The starting design is a helical minibinder of 93 residues that lays its second and third helices against the lysozyme inhibitor LprI-like N-terminal domain-containing protein of Methylocella silvestris. Nothing here has been measured in the lab: the structures and the effects on binding are all computed predictions.

Target sequence: MRPLIVALSLFAALSGMTARAEDCGAAATQAAINDCANTALKNTDAELNAIYRSLIGRLKNSDDSRQSLIAAQRAWLQFRDGECAFAASSVKDGSIYPTIVANCRNALTADRVKALGVYLNCAEGDMGCPVPPK

Starting binder: GYVEEAEALAVEAAEKAQAFFAPNPKNALYLRMAEINLGDLYELVANGDPDEKKGESYYKDLQYLFRNSPELLDLADRLYAVFQRQAREILGE

The two are predicted to dock like this:
């Protein structure tokens, strides 16, 4: 009887899931909540960067399109950080400020992951797709 | 005195925060932060710690967290006032 070594490898790939910001309520201190929220943002940033690098790679032979994506991403980062600074502005001197900012940035970053993911996974024949197929 | 007054206010605020936030699961983190900041502000009073920077920081957190409940804001204001009176007395002001 062969062991399920292949199934164990698939479980290892699936267990790469990370904690989400909404799960930070188990922490005992505000500092621990702040750290948890920042870690959740870091994980979502990593997801975004991976999708972004894949799109850049699809555009390696399309300089104008690649430069347009770079410019769009830079503008989006400025928007994200400005929006979240505004959203948290009333609590800037509070100890919860890092959590409020991180959660705001995380939500906008998750939305950006979805938006760029659409470009990465266009249906075949989609005339609206801005990148070539894999 | 100050400690008993602060305890009564913090307990009432925590109970009312539970009732206010708990019905919506999306507010679970806000409730937890409210509990922590109420506790921290109470502990300044209970320990006789006159650190005005810490007290103001916890109070600003509570003002943000309770911004949609005038009742909870009033309890936070009153708890902070107990801290301020004690702190002034300790500092000789």
């Amino acid at each position: 009887m062969r062991p399920l070594i292949v199934a164990l490898s698939l479980f290892a790939a699936l267990s790469g899931m990370t904690a989400r910001a909404e799960d930070c309520g188990a922490a005992a201190t505000q500092a621990a909540i702040n750290d948890c929220a920042n870690t959740a943002l870091k994980n979502t940033d990593a997801e975004l960067n991976a999708i972004y690098r894949s799109l850049i790679g699809r555009l390696k032979n399309s300089d104008d399109s690649r430069q347009s994506l770079i410019a769009a991403q830079r503008a989006w980062l400025q928007f994200r950080d400005g929006e979240c600074a505004f959203a948290a502005s009333s609590v800037k001197d509070g100890s919860i400020y890092p959590t409020i900012v991180a959660n705001c940035r995380n939500a906008l970053t998750a939305d950006r992951v979805k938006a760029l993911g659409v470009y990465l996974n266009c249906a075949e024949g989609d005339m609206g797709c801005p990148v070539p197929p894999k | 005195g100050y400690v008993e007054e602060a305890e009564a206010l913090a307990v009432e605020a925590a109970e009312k925060a539970q009732a206010f936030f708990a019905p919506n699961p999306k507010n679970a983190l806000y409730l937890r932060m409210a509990e922590i900041n109420l506790g921290d502000l109470y502990e300044l009073v209970a320990n006789g710690d006159p650190d005005e920077k810490k007290g103001e920081s916890y109070y600003k957190d509570l003002q943000y967290l309770f911004r949609n409940s005038p009742e909870l804001l009033d309890l936070a204001d009153r708890l902070y006032a107990v801290f301020q009176r004690q702190a002034r007395e300790i500092l000789g002001e």

On the binder's second helix, Leu29 rests against the target's Cys24 and Ile33, while Met33 reaches among target residues Gln30, Ile33, Ile96 and Thr99. Binder Arg32 lies along the target's Gly25 and hydrogen-bonds to its Ala27 backbone, and binder Ile36 meets target Thr29.

The third helix faces a target loop and the helix that follows it. Binder Asp61 sits against the target's Gly94, Ser95 and Ile96, hydrogen-bonding to the backbone of the latter two and to the serine's hydroxyl. Nearby, binder Ser57 bonds to the loop's backbone and binder Lys60 leans on target Asp93. Binder Tyr64 covers the target's Val91, Ile96 and Ile100, with binder Leu65 also against Ile96. Each step alters the incumbent, meaning the best binder so far.

The first step puts alanine in place of Ser57, and the prediction is about level. The serine hydrogen-bonds to the backbone of target Asp93 and Ser95, whereas alanine only brushes that loop. Those bonds may be worth little more than the bonds to water they replace. The starting design stays.

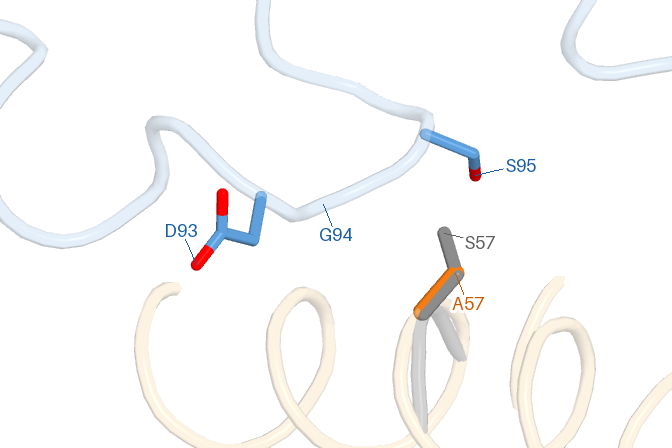
Alanine in place of Ser57 beside target Asp93, Gly94 and Ser95, with the old side chain gray, the new one orange and the target's residues blue. Throughout, dashed lines are the polar contacts of just the one model drawn; only those that persist from model to model count as bonds in the text.

With glutamine in place of Arg32, the modelled interface deteriorates. Glutamine keeps the bond to target Ala27, adds one to the Cys24 backbone and touches Ile33, but it gives up Gly25. The binder shifts, and its Leu29 leaves target Cys24. An extra hydrogen bond apparently cannot pay for the disturbed fit.

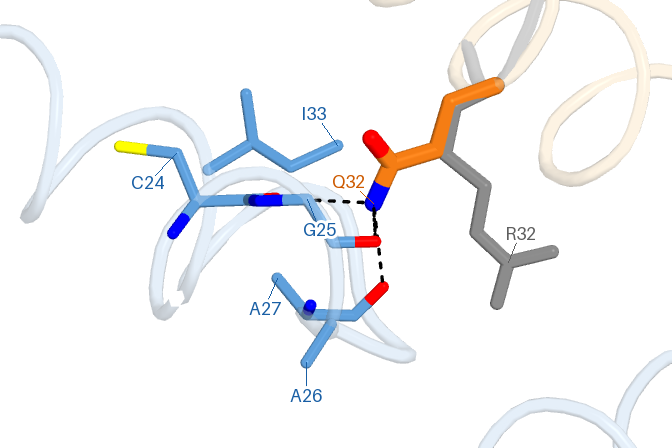
Glutamine in place of Arg32, with target Cys24, Gly25, Ala27 and Ile33.

Lysine in place of Asn47 makes no appreciable difference. Neither side chain holds a contact with the target from this part of the second helix, so the added charge probably has nothing to work on. Asparagine stays.

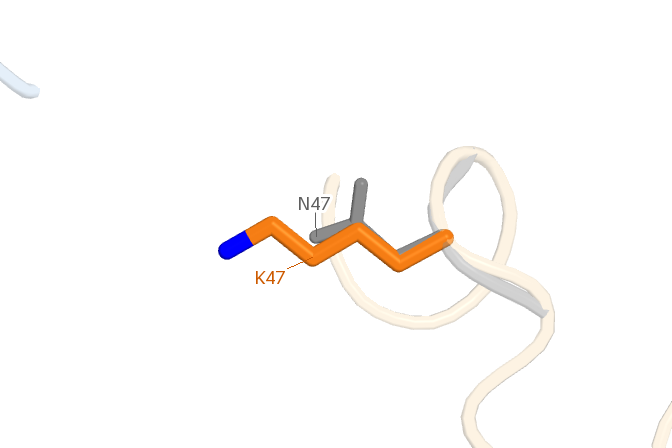
Lysine in place of Asn47, with no target residue near enough to show.

Glycine in place of Ala22 also scores about even with the incumbent. The position is on the first helix and engages the target in neither version. Glycine tends to loosen helices, but no clear cost appears, and the change is set aside.

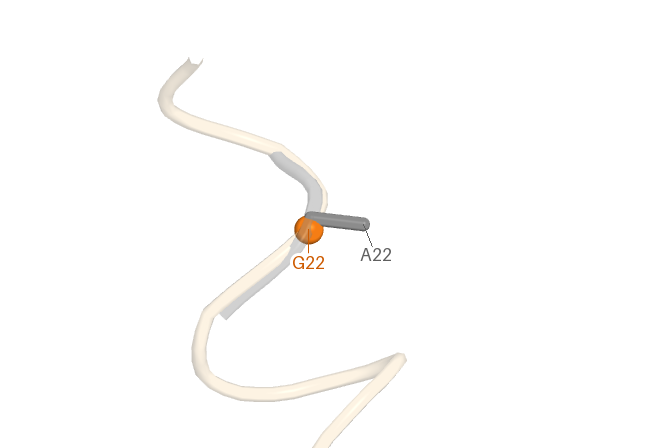
Glycine in place of Ala22, with no target residue in range.

Next comes phenylalanine in place of Leu29, which comes out far behind in the prediction. Leucine fits against target Cys24 and Ile33, while the variant cannot be placed on the target with confidence. Both residues are hydrophobic, so the likely trouble is the size and rigid shape of the ring.

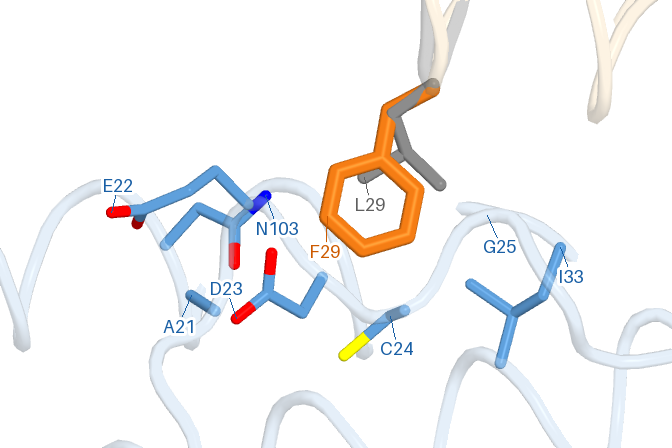
Phenylalanine in place of Leu29, overlaid on the earlier pose near target Ala21, Cys24, Ile33 and Asn103.

Isoleucine in place of Arg32 has a negative predicted effect. It still touches target Gly25, but its hydrocarbon side chain cannot bond to the Ala27 backbone, and the binder moves. Since glutamine keeps that bond and also falls behind, arginine's length or charge may matter as well.

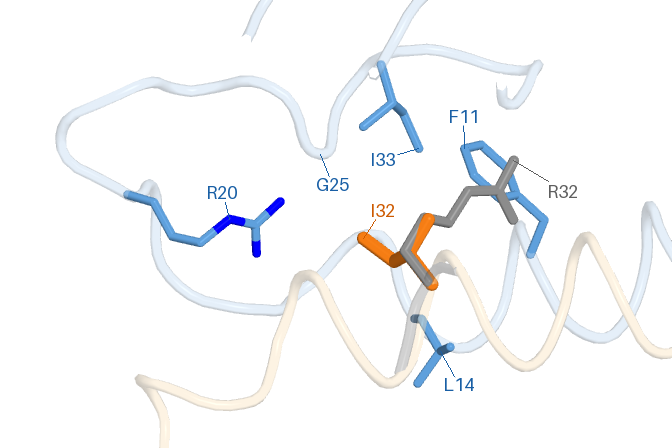
Isoleucine in place of Arg32, with target Phe11, Leu14, Arg20, Gly25 and Ile33.

With valine in place of Lys60, the modelled interface improves. Lysine lies against target Asp93, whereas valine meets Val91 and Gly94, plausibly a good nonpolar match. Elsewhere, binder Arg32 gains a bond to the backbone of target Leu8, and binder Glu35 comes against the same residue, so the benefit may not be wholly local. This design becomes the incumbent.

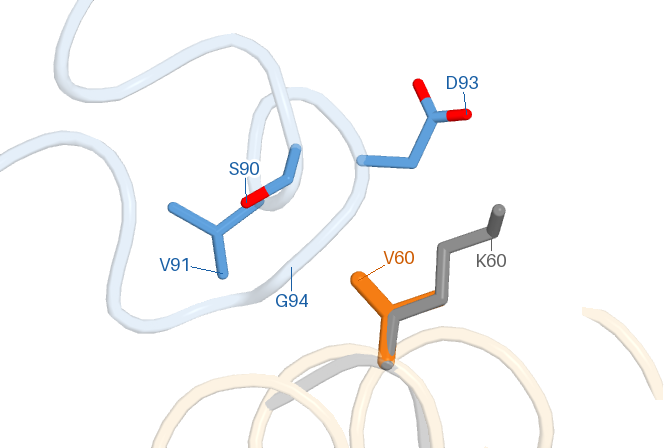
Valine in place of Lys60, facing target Ser90, Val91, Asp93 and Gly94.

Tyrosine in place of Glu56 scores above that incumbent and is carried forward. The glutamate, on the third helix, has no lasting target contact, and tyrosine just grazes target Asp93. Binder Val60 now reaches Asp93 too, while the contacts with target Leu8 disappear. Removing a negative charge near an aspartate may help as much as adding the ring.

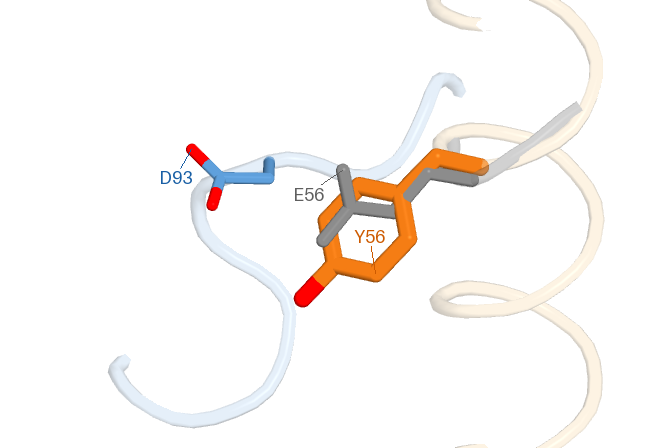
Tyrosine in place of Glu56, next to target Asp93.

Alanine in place of Ser57, tried on this new background, leaves the prediction essentially unchanged. Again the bonds to the backbone of target Asp93 and Ser95 give way to a glancing touch, which suggests they are dispensable. The incumbent keeps its serine.

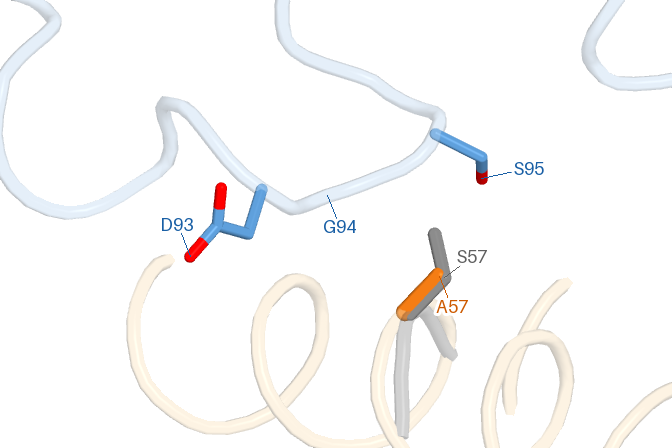
Alanine in place of Ser57, alongside target Asp93, Gly94 and Ser95.

The next step combines lysine in place of Val60 with phenylalanine in place of Leu62, and the pair is predicted to stabilize the complex. The restored lysine keeps target Asp93 but lets go of Val91 and Gly94. Binder position 62 has no persistent target contact with either side chain. Along the same helix, Ser57 trades its hydrogen bonds for contact with target Gly94, and binder Tyr58 settles against target Ser95.

Both changes are kept. Phenylalanine may adjust how the third helix sits within the binder, an appealing idea given that valine earlier beat lysine, but it is never tried alone and the credit belongs to the pair.

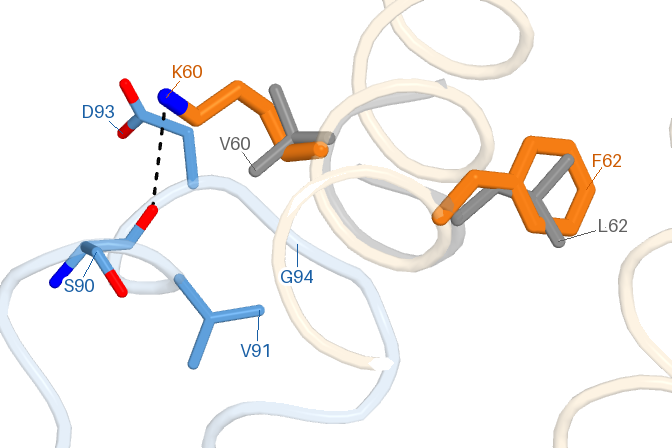
Lysine in place of Val60 and phenylalanine in place of Leu62, with target Ser90, Val91, Asp93 and Gly94.

Alanine in place of Leu29, together with aspartate in place of Ser57, scores far below the incumbent. No reliable binding arrangement emerges. Alanine removes most of the side chain that meets target Cys24 and Ile33, and aspartate brings a negative charge beside target Gly94, close to Asp93. Either or both could be responsible.

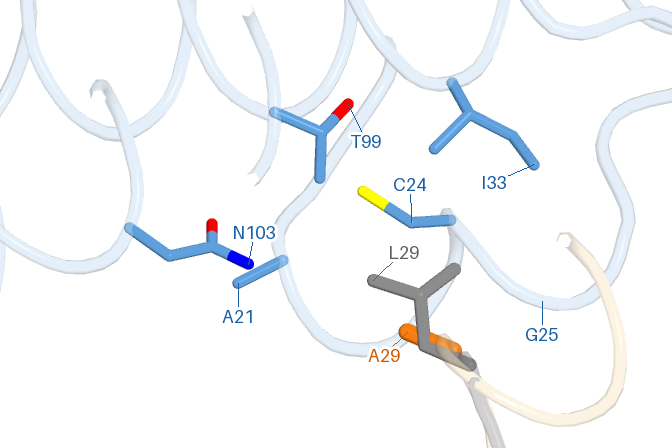
Alanine in place of Leu29, with target Ala21, Cys24, Gly25, Ile33, Thr99 and Asn103.

For tyrosine in place of Asp61, the predicted effect is strongly negative. Aspartate's compact carboxylate is well suited to accepting hydrogen bonds from target Ser95 and Ile96, where backbone amides are exposed at the start of a helix. With tyrosine the binder's position becomes uncertain, probably because the bulky ring cannot reproduce that arrangement.

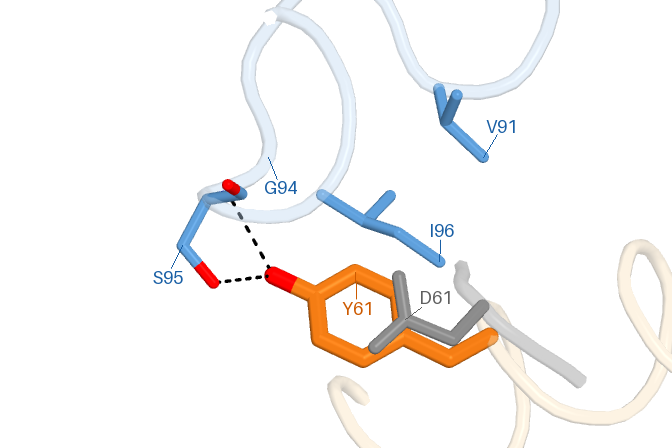
Tyrosine in place of Asp61, among target Val91, Gly94, Ser95 and Ile96.

Serine in place of Leu29 is predicted to destabilize the complex. The small polar side chain loses hold of target Cys24 and Ile33, the binder repositions, and its Arg32 comes away from target Gly25. Taken with the phenylalanine and alanine variants, this points to a site that needs a medium-sized hydrophobic residue.

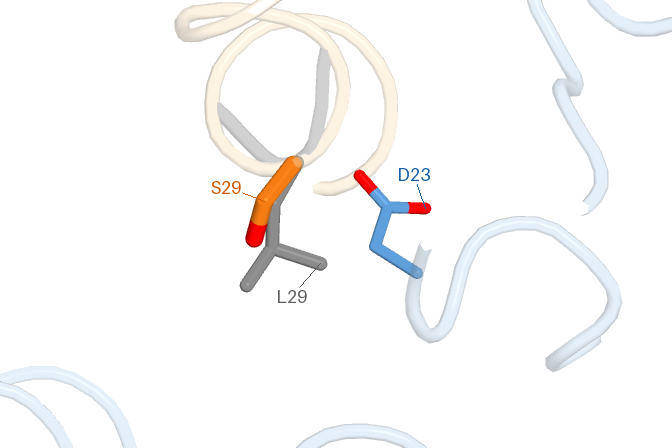
Serine in place of Leu29, shown with target Asp23.

A design with glutamate in place of Leu65 comes out behind in the prediction. Glutamate still reaches target Ile96, but it sets a charge against a nonpolar side chain, which probably carries a cost in shed water. A hydrogen bond that the incumbent makes from binder Asn37 to target Ser95 is also lost.

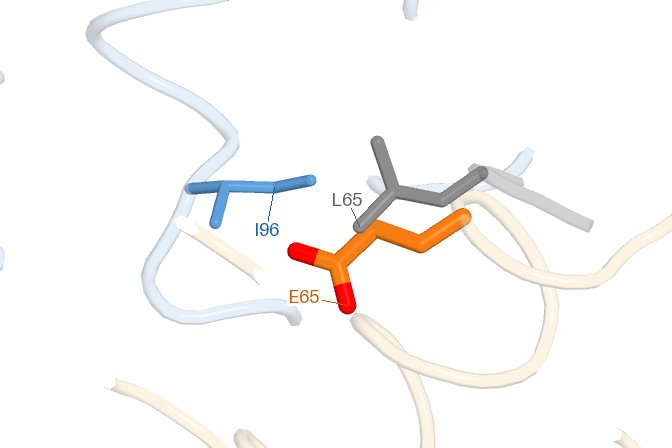
Glutamate in place of Leu65, beside target Ile96.

With methionine in place of Tyr30 and arginine in place of Ile36, the modelled interface deteriorates sharply. The tyrosine only skims target Ile100, and methionine finds no regular partner. Arginine stays against target Thr29 and adds bonds to the Ala27 and Ala28 backbone. Meanwhile, binder Leu29 loses target Ile33, and binder Arg32 and Asn37 lose their bonds to target Ala27 and Gln30, respectively. The new arginine may compete with Arg32 for the loop, though the two changes cannot be separated.

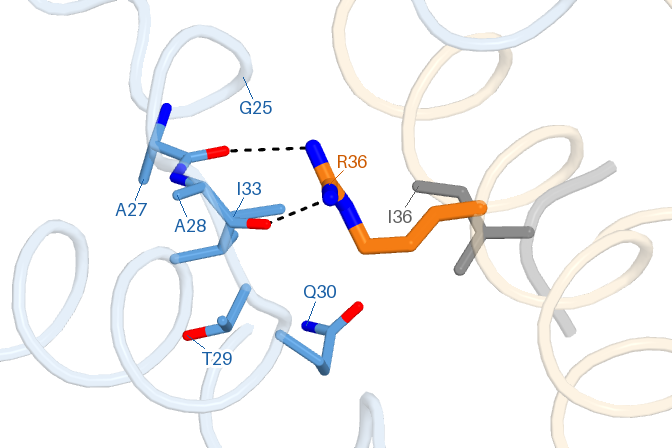
Arginine in place of Ile36, with target Ala27, Ala28, Thr29 and Gln30.

Alanine in place of Ser57 returns, and its predicted effect is neutral. In this incumbent the serine simply rests on target Gly94, and alanine does the same. A small side chain seems sufficient, and serine remains.

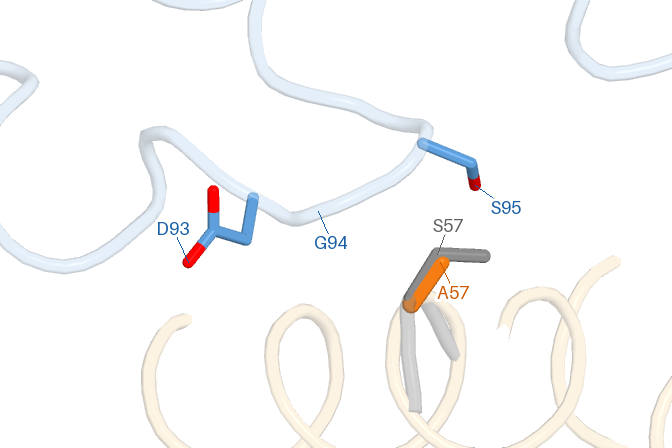
Alanine in place of Ser57, near target Asp93, Gly94 and Ser95.

Pairing tyrosine in place of Met33 with asparagine in place of Asp61 puts the design far behind in the prediction. Asparagine preserves the aspartate's contacts and hydrogen bonds, though without its charge. Tyrosine keeps target Ile33, Ile96 and Thr99, drops Gln30 and bonds to Asn103.

The binder shifts, bringing its Ile36 to target Ile33 and its Asn37 and Asp40 to target Gln30. In exchange, binder Leu29 loses target Cys24 and Ile33, and binder Asn37 loses its bond to target Ser95. The ring may lever the second helix out of position, or the neutral amide may make weaker bonds. This step cannot tell those explanations apart.

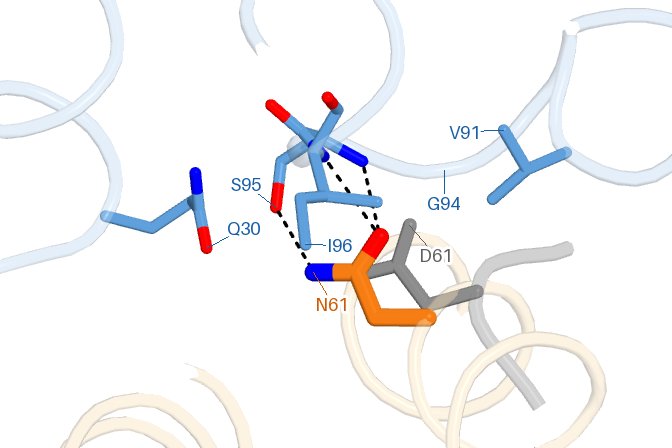
Asparagine in place of Asp61, with target Gln30, Val91, Gly94, Ser95 and Ile96.

Glycine in place of Ala22 comes up again and roughly ties with the incumbent. This first-helix position still has no sustained contact with the target, and alanine is retained.

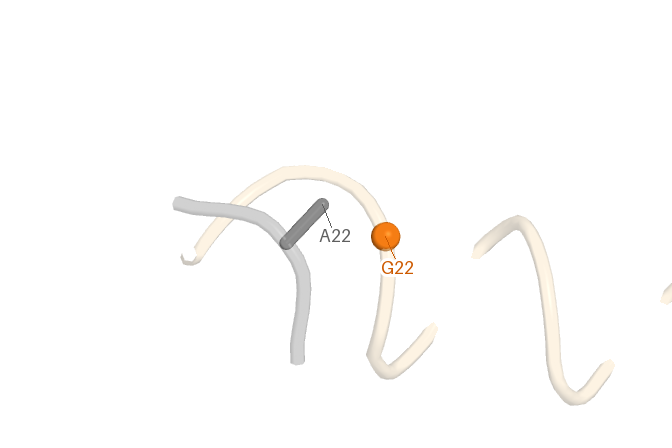
Glycine in place of Ala22, with no target residue close enough to draw.

Another try of lysine in place of Asn47 leaves the modelled interface about as good as before. Neither residue engages the target. Binder Tyr56 loses its contact with target Asp93 at no evident cost, hinting that this contact matters little in itself. The change is not adopted.

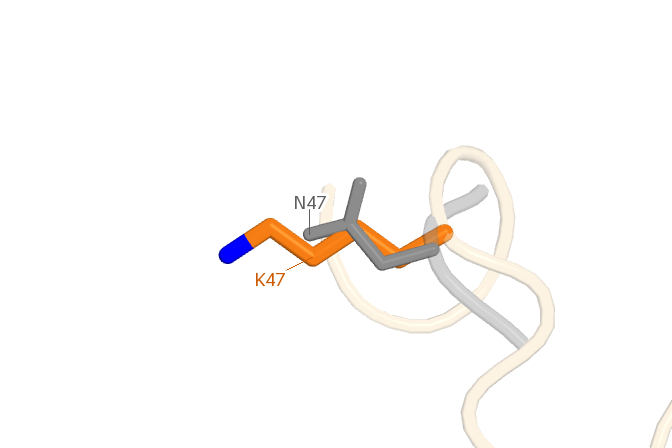
Lysine in place of Asn47, with no target residue nearby to display.

The best design overall is: GYVEEAEALAVEAAEKAQAFFAPNPKNALYLRMAEINLGDLYELVANGDPDEKKGYSYYKDFQYLFRNSPELLDLADRLYAVFQRQAREILGE

It differs from the start by tyrosine in place of Glu56 and phenylalanine in place of Leu62, since position 60 has returned to lysine. It scores far above the starting design in the prediction, and its interface is modelled with confidence.

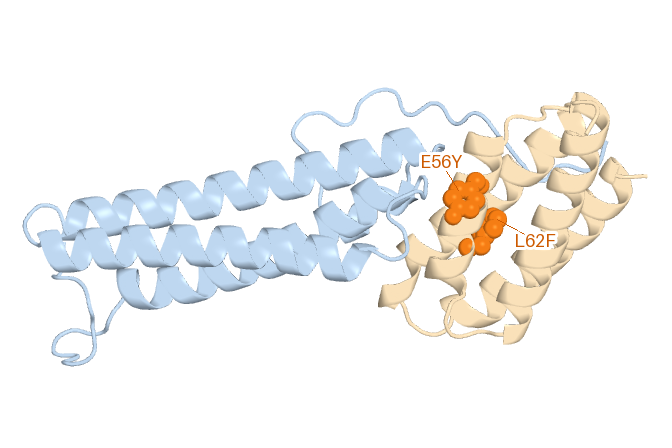
The whole final complex, with the target pale blue, the binder pale orange and the changed side chains, Tyr56 and Phe62, as orange spheres.

The predictions favor a binder that covers this target's nonpolar surface with closely fitting side chains and hydrogen-bonds to the backbone around it. On the binder's second helix, that means a medium-sized aliphatic Leu29 against target Cys24 and Ile33, and a long, hydrogen-bonding Arg32 reaching target Ala27. The binder's flexible Met33 and nonpolar Ile36 look worth keeping, although both are changed only in pairs, and its polar Asn37 bridges target Gln30 and Ser95.

On the third helix, the predictions favor a compact acceptor, Asp61, at target Ser95 and Ile96, with the binder's hydrophobic Tyr64 and Leu65 around that isoleucine. Binder position 57 takes serine or alanine about equally, and position 56 does better with tyrosine than with glutamate near target Asp93. Position 60 may depend on its surroundings: valine leads in the starting background, while the best design has lysine together with Phe62.

The changes to avoid in the binder, as modelled, are a bulky ring or a small polar residue at 29, shorter substitutes for Arg32, a large aromatic at 61 and a negative charge at 65. Added hydrogen bonds are no guarantee of progress, since variants that gain them while loosening Leu29 from the target come out behind in the prediction.